# Mutations at the interface of a minibinder and a protease inhibitor

The target is a protease inhibitor from Lactobacillales, or possibly one domain of it.

Target sequence: MEMHFVRTEPEARRIAETFCAENTQTKTPMRVQQLSYPSDTDHSGGELYIYALSPAGFIIVSGDTRAHTILGYSFDNNLDLNHDNVRSMIEAYQTQINSLD

Starting minibinder, 84 residues: MSKFYFENFLLFDGGFFVFTFVVDENMTEEAFEKVLKFFLLNIEYLESVEAEDEEEEEIKEKYIKRVKENAEEFIEEYEKAKKQ

Backbone model:
Amino acid sequence: MEMHFVRTEPEARRIAETFCAENTQTKTPMRVQQLSYPSDTDHSGGELYIYALSPAGFIIVSGDTRAHTILGYSFDNNLDLNHDNVRSMIEAYQTQINSLD
Amino acid sequence: MSKFYFENFLLFDGGFFVFTFVVDENMTEEAFEKVLKFFLLNIEYLESVEAEDEEEEEIKEKYIKRVKENAEEFIEEYEKAKKQ
Repeated sequence: MEMHFVRTEPEARRIAETFCAENTQTKTPMRVQQLSYPSDTDHSGGELYIYALSPAGFIIVSGDTRAHTILGYSFDNNLDLNHDNVRSMIEAYQTQINSLD
Repeated sequence: MSKFYFENFLLFDGGFFVFTFVVDENMTEEAFEKVLKFFLLNIEYLESVEAEDEEEEEIKEKYIKRVKENAEEFIEEYEKAKKQ
């Protein structure tokens, strides 16, 4: 009954930092800068973690170790939840992760 | 378990987004519909972009075709994962 599959925020951050380092070595180093989701008004630990990168970009890390670890990313553009297609994708991830036993 | 990933074709933002999905028998109809909606909204967006010349029109048509092909592949993988 205890949730052994829950990924903590510090673990997700380390995963994002490693992914960033492995995929941007040949230019100005990208840095994981800020947790964009969950926010202070959300529940602690969510189905996923969204990190903003410096100087631009994002990484989405699963909050459940049974799901694919890196769900999405960009090193060129920030994630803009004002776009309906972006919201639909995030909701799809949440739905899929919430369906895991 | 099939891993399936897509590139975002919002090129006019100056870059690409990468999104991935696991498509297997456990994918719910709700999740399937949300991913399908993602594809449809991308097509709608690309169709709304006005090309400045023939080269941009050809590029736009190529990306619309690519998104449609990705959507078709996604639907096929879902149907295979849910086989009767």

The site on the target combines a strand edge at Leu71–Ser74, loops bearing His68, Asp76 and Asn77, and a helical surface from Asp84 to Ser99. The binder pairs its second strand with that edge and lays its first helix against the helical surface.

All structures and outcomes here are computed predictions, untested by experiment. Each mutant is made from the reference, the best design so far. Mutations always refer to the binder.

## The paired strand and the facing helix

Thr20→Ile replaces a side chain that hydrogen-bonds to the target backbone at Ile70 and Leu71. Compared with the reference, here the starting design, the mutant shows a predicted gain in affinity and is carried forward. Ile20 rests against target His68 and keeps its backbone bonds to Leu71 and Tyr93. Nonpolar contact probably serves better here than the hydroxyl.

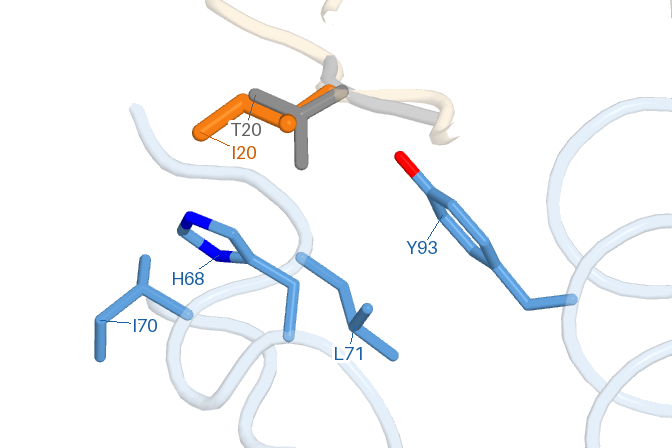
Thr20→Ile beside target His68, Ile70, Leu71 and Tyr93, with the old side chain gray, the new one orange and target residues blue. Only one of the repeated predictions is pictured each time, with dashes for its possible hydrogen bonds; the discussion ignores those that don't recur across predictions.

Met27→Gln and Lys34→Glu alter a residue grazing target Gln96 and one forming a salt bridge with target Glu91. Once both are made, the binder is predicted to grip far more loosely than the reference. Gln27 still only grazes Gln96, while Glu34 puts a negative charge near Glu91. Repulsion is a likely cause, though the mutations are not separated.

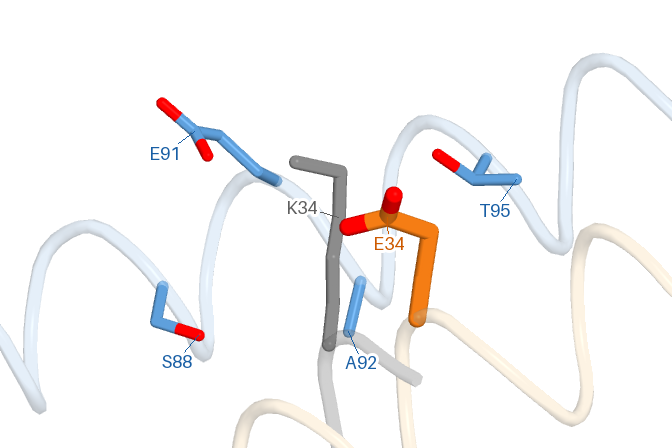
Lys34→Glu with target Ser88, Glu91, Ala92 and Thr95.

Val18→Ile, Phe19→Lys and Thr28→Ser change, respectively, a backbone partner of target Tyr73, a ring against Phe58, Leu79 and Met89, and a backbone link to Gln96. The predicted effect on binding is a large reduction. No reliable binding arrangement emerges. Placing a charge in the hydrophobic patch at position 19 is a plausible reason.

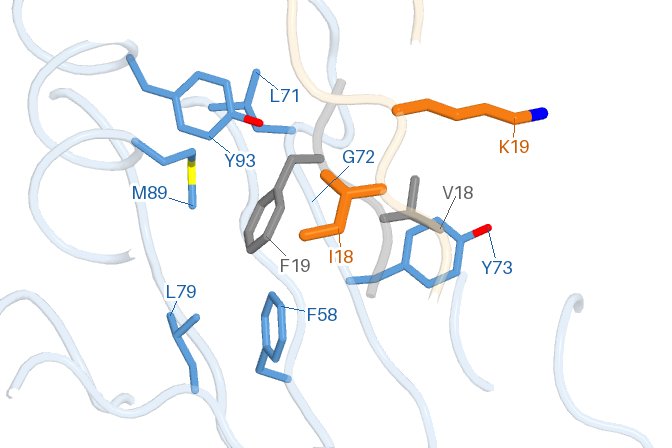
Phe19→Lys and Val18→Ile, laid onto the earlier design's pose, with target Phe58, Tyr73, Leu79 and Met89.

Phe38→Thr removes a ring lying against target Asn85 and Met89. Relative to the reference, the mutant shows a predicted loss of affinity. Thr38 still touches Met89 and hydrogen-bonds to Ser88 and the nearby target backbone, but these bonds apparently cannot replace the ring's broad surface.

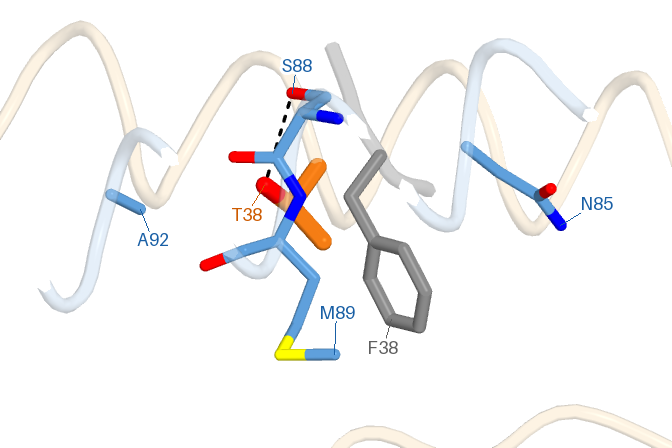
Phe38→Thr with target Asn85, Ser88, Met89 and Ala92.

## Around target Gln96 and Tyr73

Lys3→His, Met27→Arg and Val35→Ala affect a hydrogen bond to target His68 and light contacts with Gln96 and Ala92. With these in place, the modelled grip is far looser than the reference's. The binder's placement becomes uncertain, and the modest original contacts do not explain so large a loss.

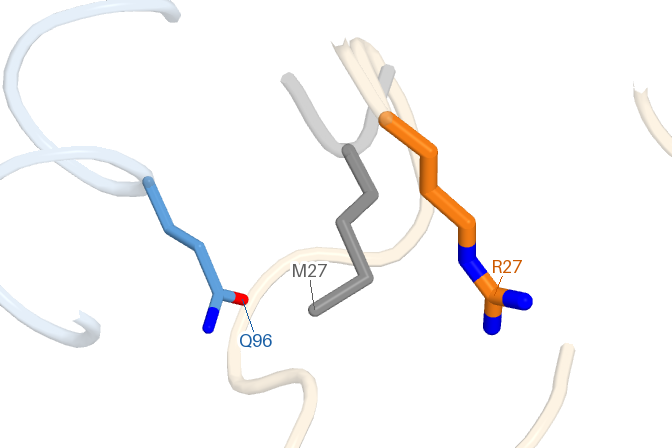
Met27→Arg with target Gln96.

Leu10→Tyr, Val18→Tyr and Met27→Gln change a residue without a lasting target contact, the partner of target Tyr73, and the residue grazing Gln96. The computed effect on binding is a large reduction. Tyr18 keeps the strand pairing and Gln27 gains a hydrogen bond to Gln96, while binder Phe21 loses contact with target Met89. These shifts identify no single cause.

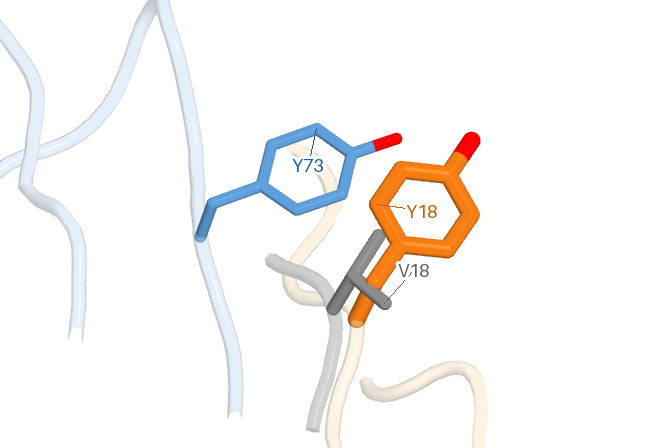
Val18→Tyr with target Tyr73.

Val18→Met, Ala31→His and Phe38→Leu replace residues touching, in turn, target Tyr73, Thr95 and Gln96, and Asn85 and Met89. Against the reference, the mutant shows a large predicted loss of affinity. It has no dependable docked structure. Histidine may crowd the space alanine occupies, and leucine may cover less than the ring.

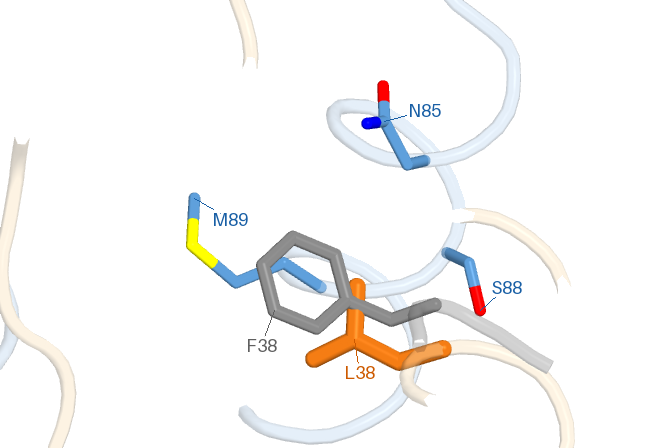
Phe38→Leu with target Asn85, Ser88 and Met89.

Val18→Pro, Phe21→Met and Glu30→Lys alter the partner of target Tyr73, a ring against Met89 and Tyr93, and a contact with Thr95. Once they are made, the binder is expected to hold more loosely than the reference. Lys30 still meets Thr95, but Met21 loses Tyr93, Pro18 loses its target contacts, and binder Phe16 loses its backbone bonds. Proline lacks a backbone NH and may weaken the strand pairing.

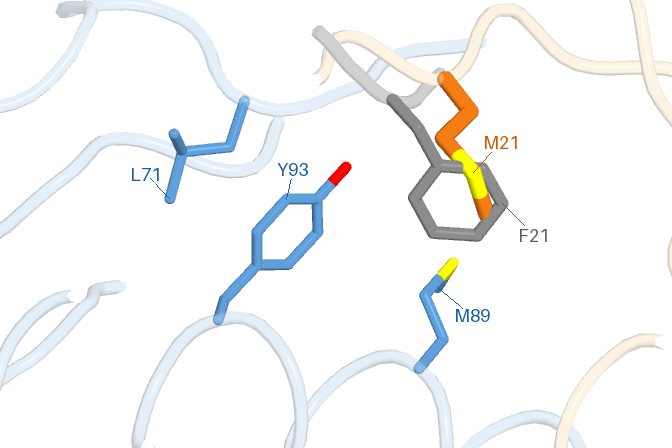
Phe21→Met with target Leu71, Met89 and Tyr93, the old binder laid onto the new pose.

## The second strand and its adjoining loop

Phe16→Ser and Thr28→Pro change residues that bond through their backbones, the first to target Ser74 and Asp76, the second to Gln96. The predicted effect on binding is an improvement, and this mutant becomes the reference. Ser16 keeps both bonds, suggesting that the ring is dispensable. Pro28 settles against target Gln96 and Ser99 and may stiffen its loop. Either mutation could account for the gain.

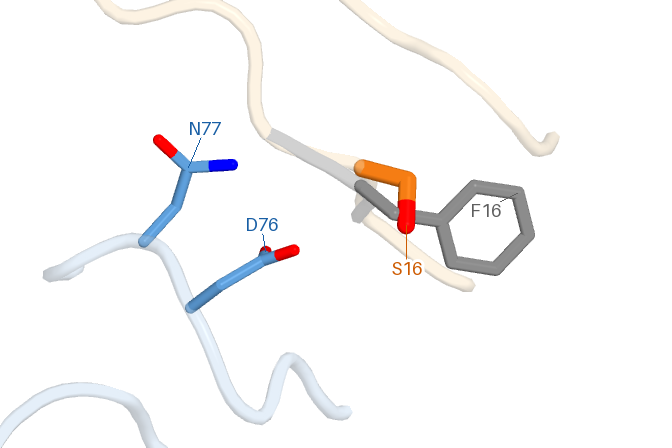
Phe16→Ser with target Asp76 and Asn77.

Phe17→Thr, Val18→Pro and Val22→Glu involve a ring against target Phe58, Ser74 and Asn77, the partner of Tyr73, and a backbone bond to Gln96. Compared with the reference, the mutant shows lower predicted affinity. Thr17 touches Phe58 and hydrogen-bonds to Asn77, and positions 18 and 22 keep their backbone bonds, but binder Ser16 loses its bond to target Ser74. The smaller side chain or the proline may unsettle this end of the strand.

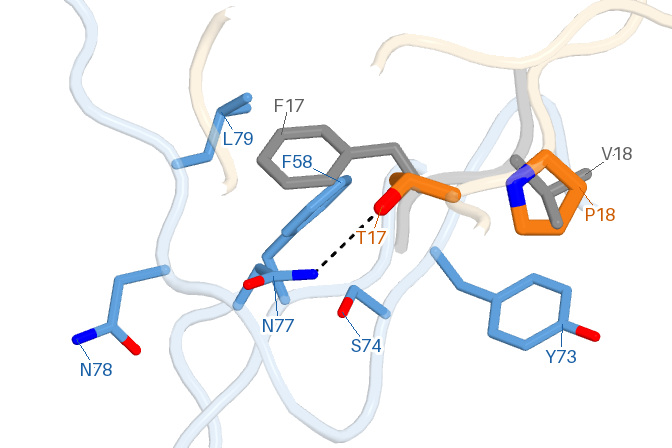
Phe17→Thr and Val18→Pro with target Phe58, Tyr73, Ser74 and Asn77.

Phe19→Leu, Phe21→Asp and Glu30→Asp replace both rings that meet target Met89 and Tyr93, along with a contact to Thr95. With these changes, the predicted grip is far looser than the reference's. No trustworthy complex results. Aspartate at position 21 is the likeliest cause, since burying a carboxylate against nonpolar surface is costly.

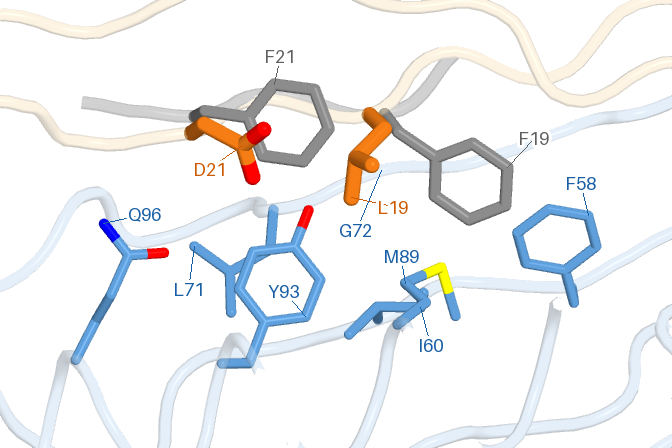
Phe19→Leu and Phe21→Asp with target Phe58, Leu71, Met89 and Tyr93.

Val22→Glu, now alone, changes the residue whose backbone bonds to target Gln96. Its predicted effect on binding is about neutral, and the reference stays. Glu22 keeps that bond and gains one to the backbone of target His68, while binder Lys3 loses its bond to His68. This tolerance points to positions 17 and 18 for the earlier loss involving Glu22.

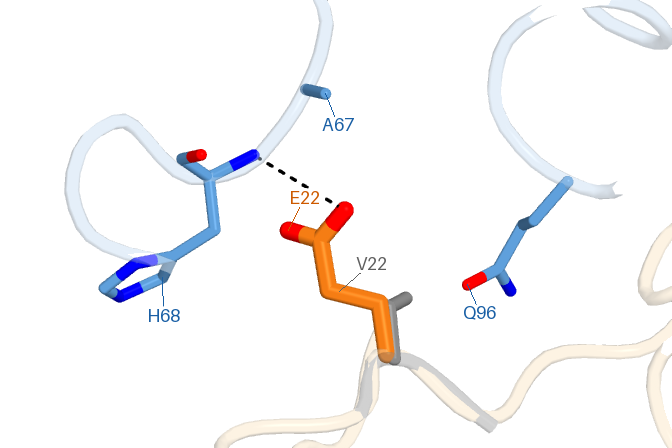
Val22→Glu with target Ala67, His68 and Gln96.

## The Met89 patch and the His68 loop

Phe19→Leu, Glu30→Lys and Asn42→Ser alter the ring against target Phe58, Leu79, Met89 and Tyr93, the Thr95 contact, and a hydrogen bond to Asn85. Relative to the reference, the mutant shows a predicted gain in affinity, and all three mutations are kept. Leu19 retains only Met89, Lys30 just brushes Thr95, and Ser42 preserves the Asn85 bond. These sparser contacts do not explain the gain, but leucine is evidently tolerated at position 19.

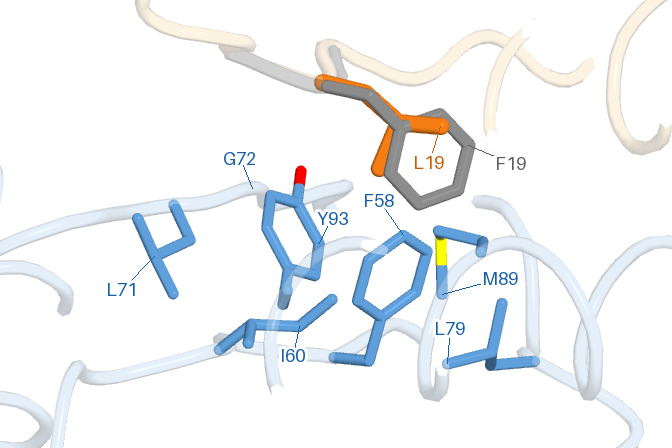
Phe19→Leu with target Phe58, Leu79, Met89 and Tyr93.

Gly15→His, Leu19→Arg and Phe38→Leu change a residue skirting target Asp76 and Asn77 and two that touch Met89. Once they are made, the binder is predicted to grip far more loosely than the reference. Its position on the target is unresolved. A charge at position 19 and loss of the ring at 38 both echo earlier losses, and either may contribute.

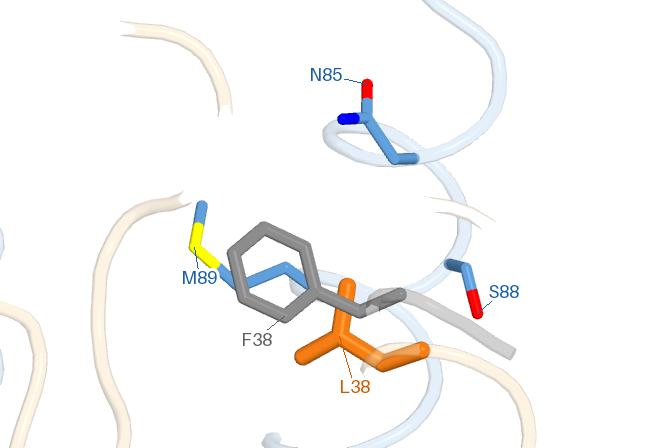
Phe38→Leu with target Asn85, Ser88 and Met89.

Val22→Glu is next made in the current reference, where the valine's backbone still bonds to target Gln96. The computed effect on binding is again about neutral, and valine stays. Glu22 keeps that bond and reaches target His68, a contact that seems to add little.

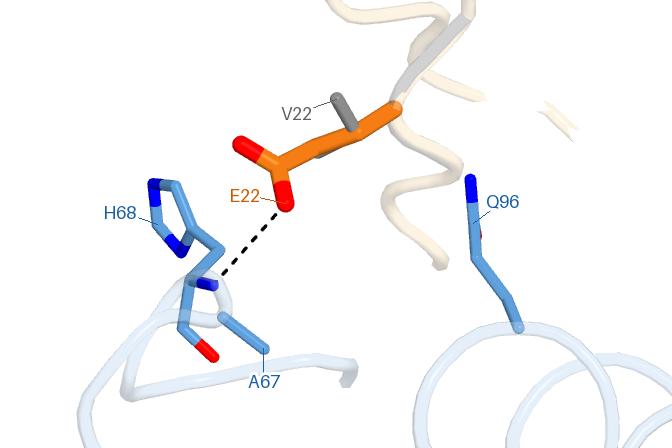
Val22→Glu with target Ala67, His68 and Gln96.

Lys3→Ile, Tyr5→Arg and Leu10→Thr replace residues with no persistent target contact in the reference. The mutant shows essentially no change in predicted affinity and is not kept. Arg5 hydrogen-bonds to target Tyr73, while Ile3 and Thr10 graze His68 and Asn77. These contacts are probably too peripheral to matter much.

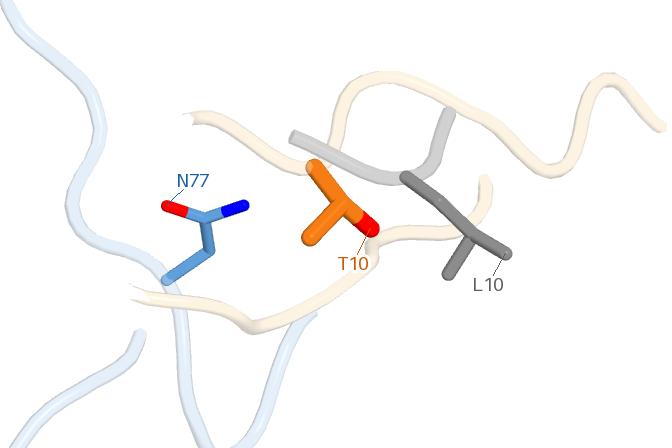
Leu10→Thr with target Asn77.

## The whole interface

The best design carries Phe16→Ser, Phe19→Leu, Thr20→Ile, Thr28→Pro, Glu30→Lys and Asn42→Ser. It is predicted to bind far better than the start, with a confidently modelled interface.

Final sequence: MSKFYFENFLLFDGGSFVLIFVVDENMPEKAFEKVLKFFLLSIEYLESVEAEDEEEEEIKEKYIKRVKENAEEFIEEYEKAKKQ

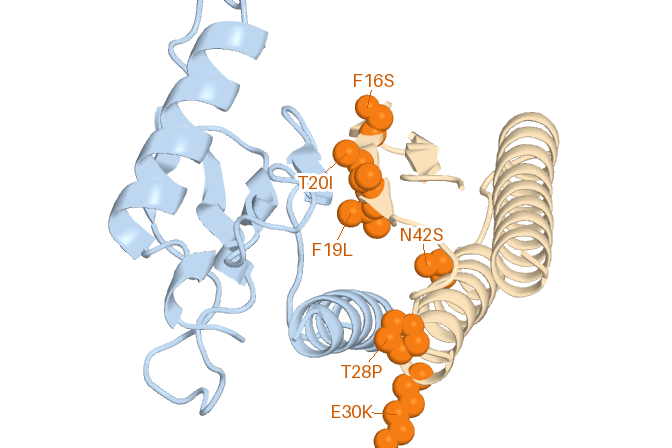
The final complex, with the target pale blue, the binder pale orange and side chains that differ from the start as orange spheres.

The predictions favor a binder strand whose backbone pairs with target Leu71 and Tyr73 through positions 20 and 18. Its side chains are best kept nonpolar: Phe17 on target Phe58, Val18 on Tyr73, leucine or phenylalanine at 19 on Met89, Ile20 on His68, and Phe21 on Met89 and Tyr93. Positions 16 and 22 contribute through their backbones and accept polar side chains.

Along the target's helical surface, the predictions favor binder Pro28 and a small residue at 31 near Gln96, a positive charge at 34 opposite Glu91, an aromatic ring at 38 over Asn85 and Met89, and a hydrogen-bonding residue at 42 for Asn85. They argue against charges at 19 or 21, proline at 18, an acid at 34, a smaller side chain at 38, and replacing Met27. Apart from Ile20 and Phe38, these preferences rest on combined mutations or retained contacts and are less certain.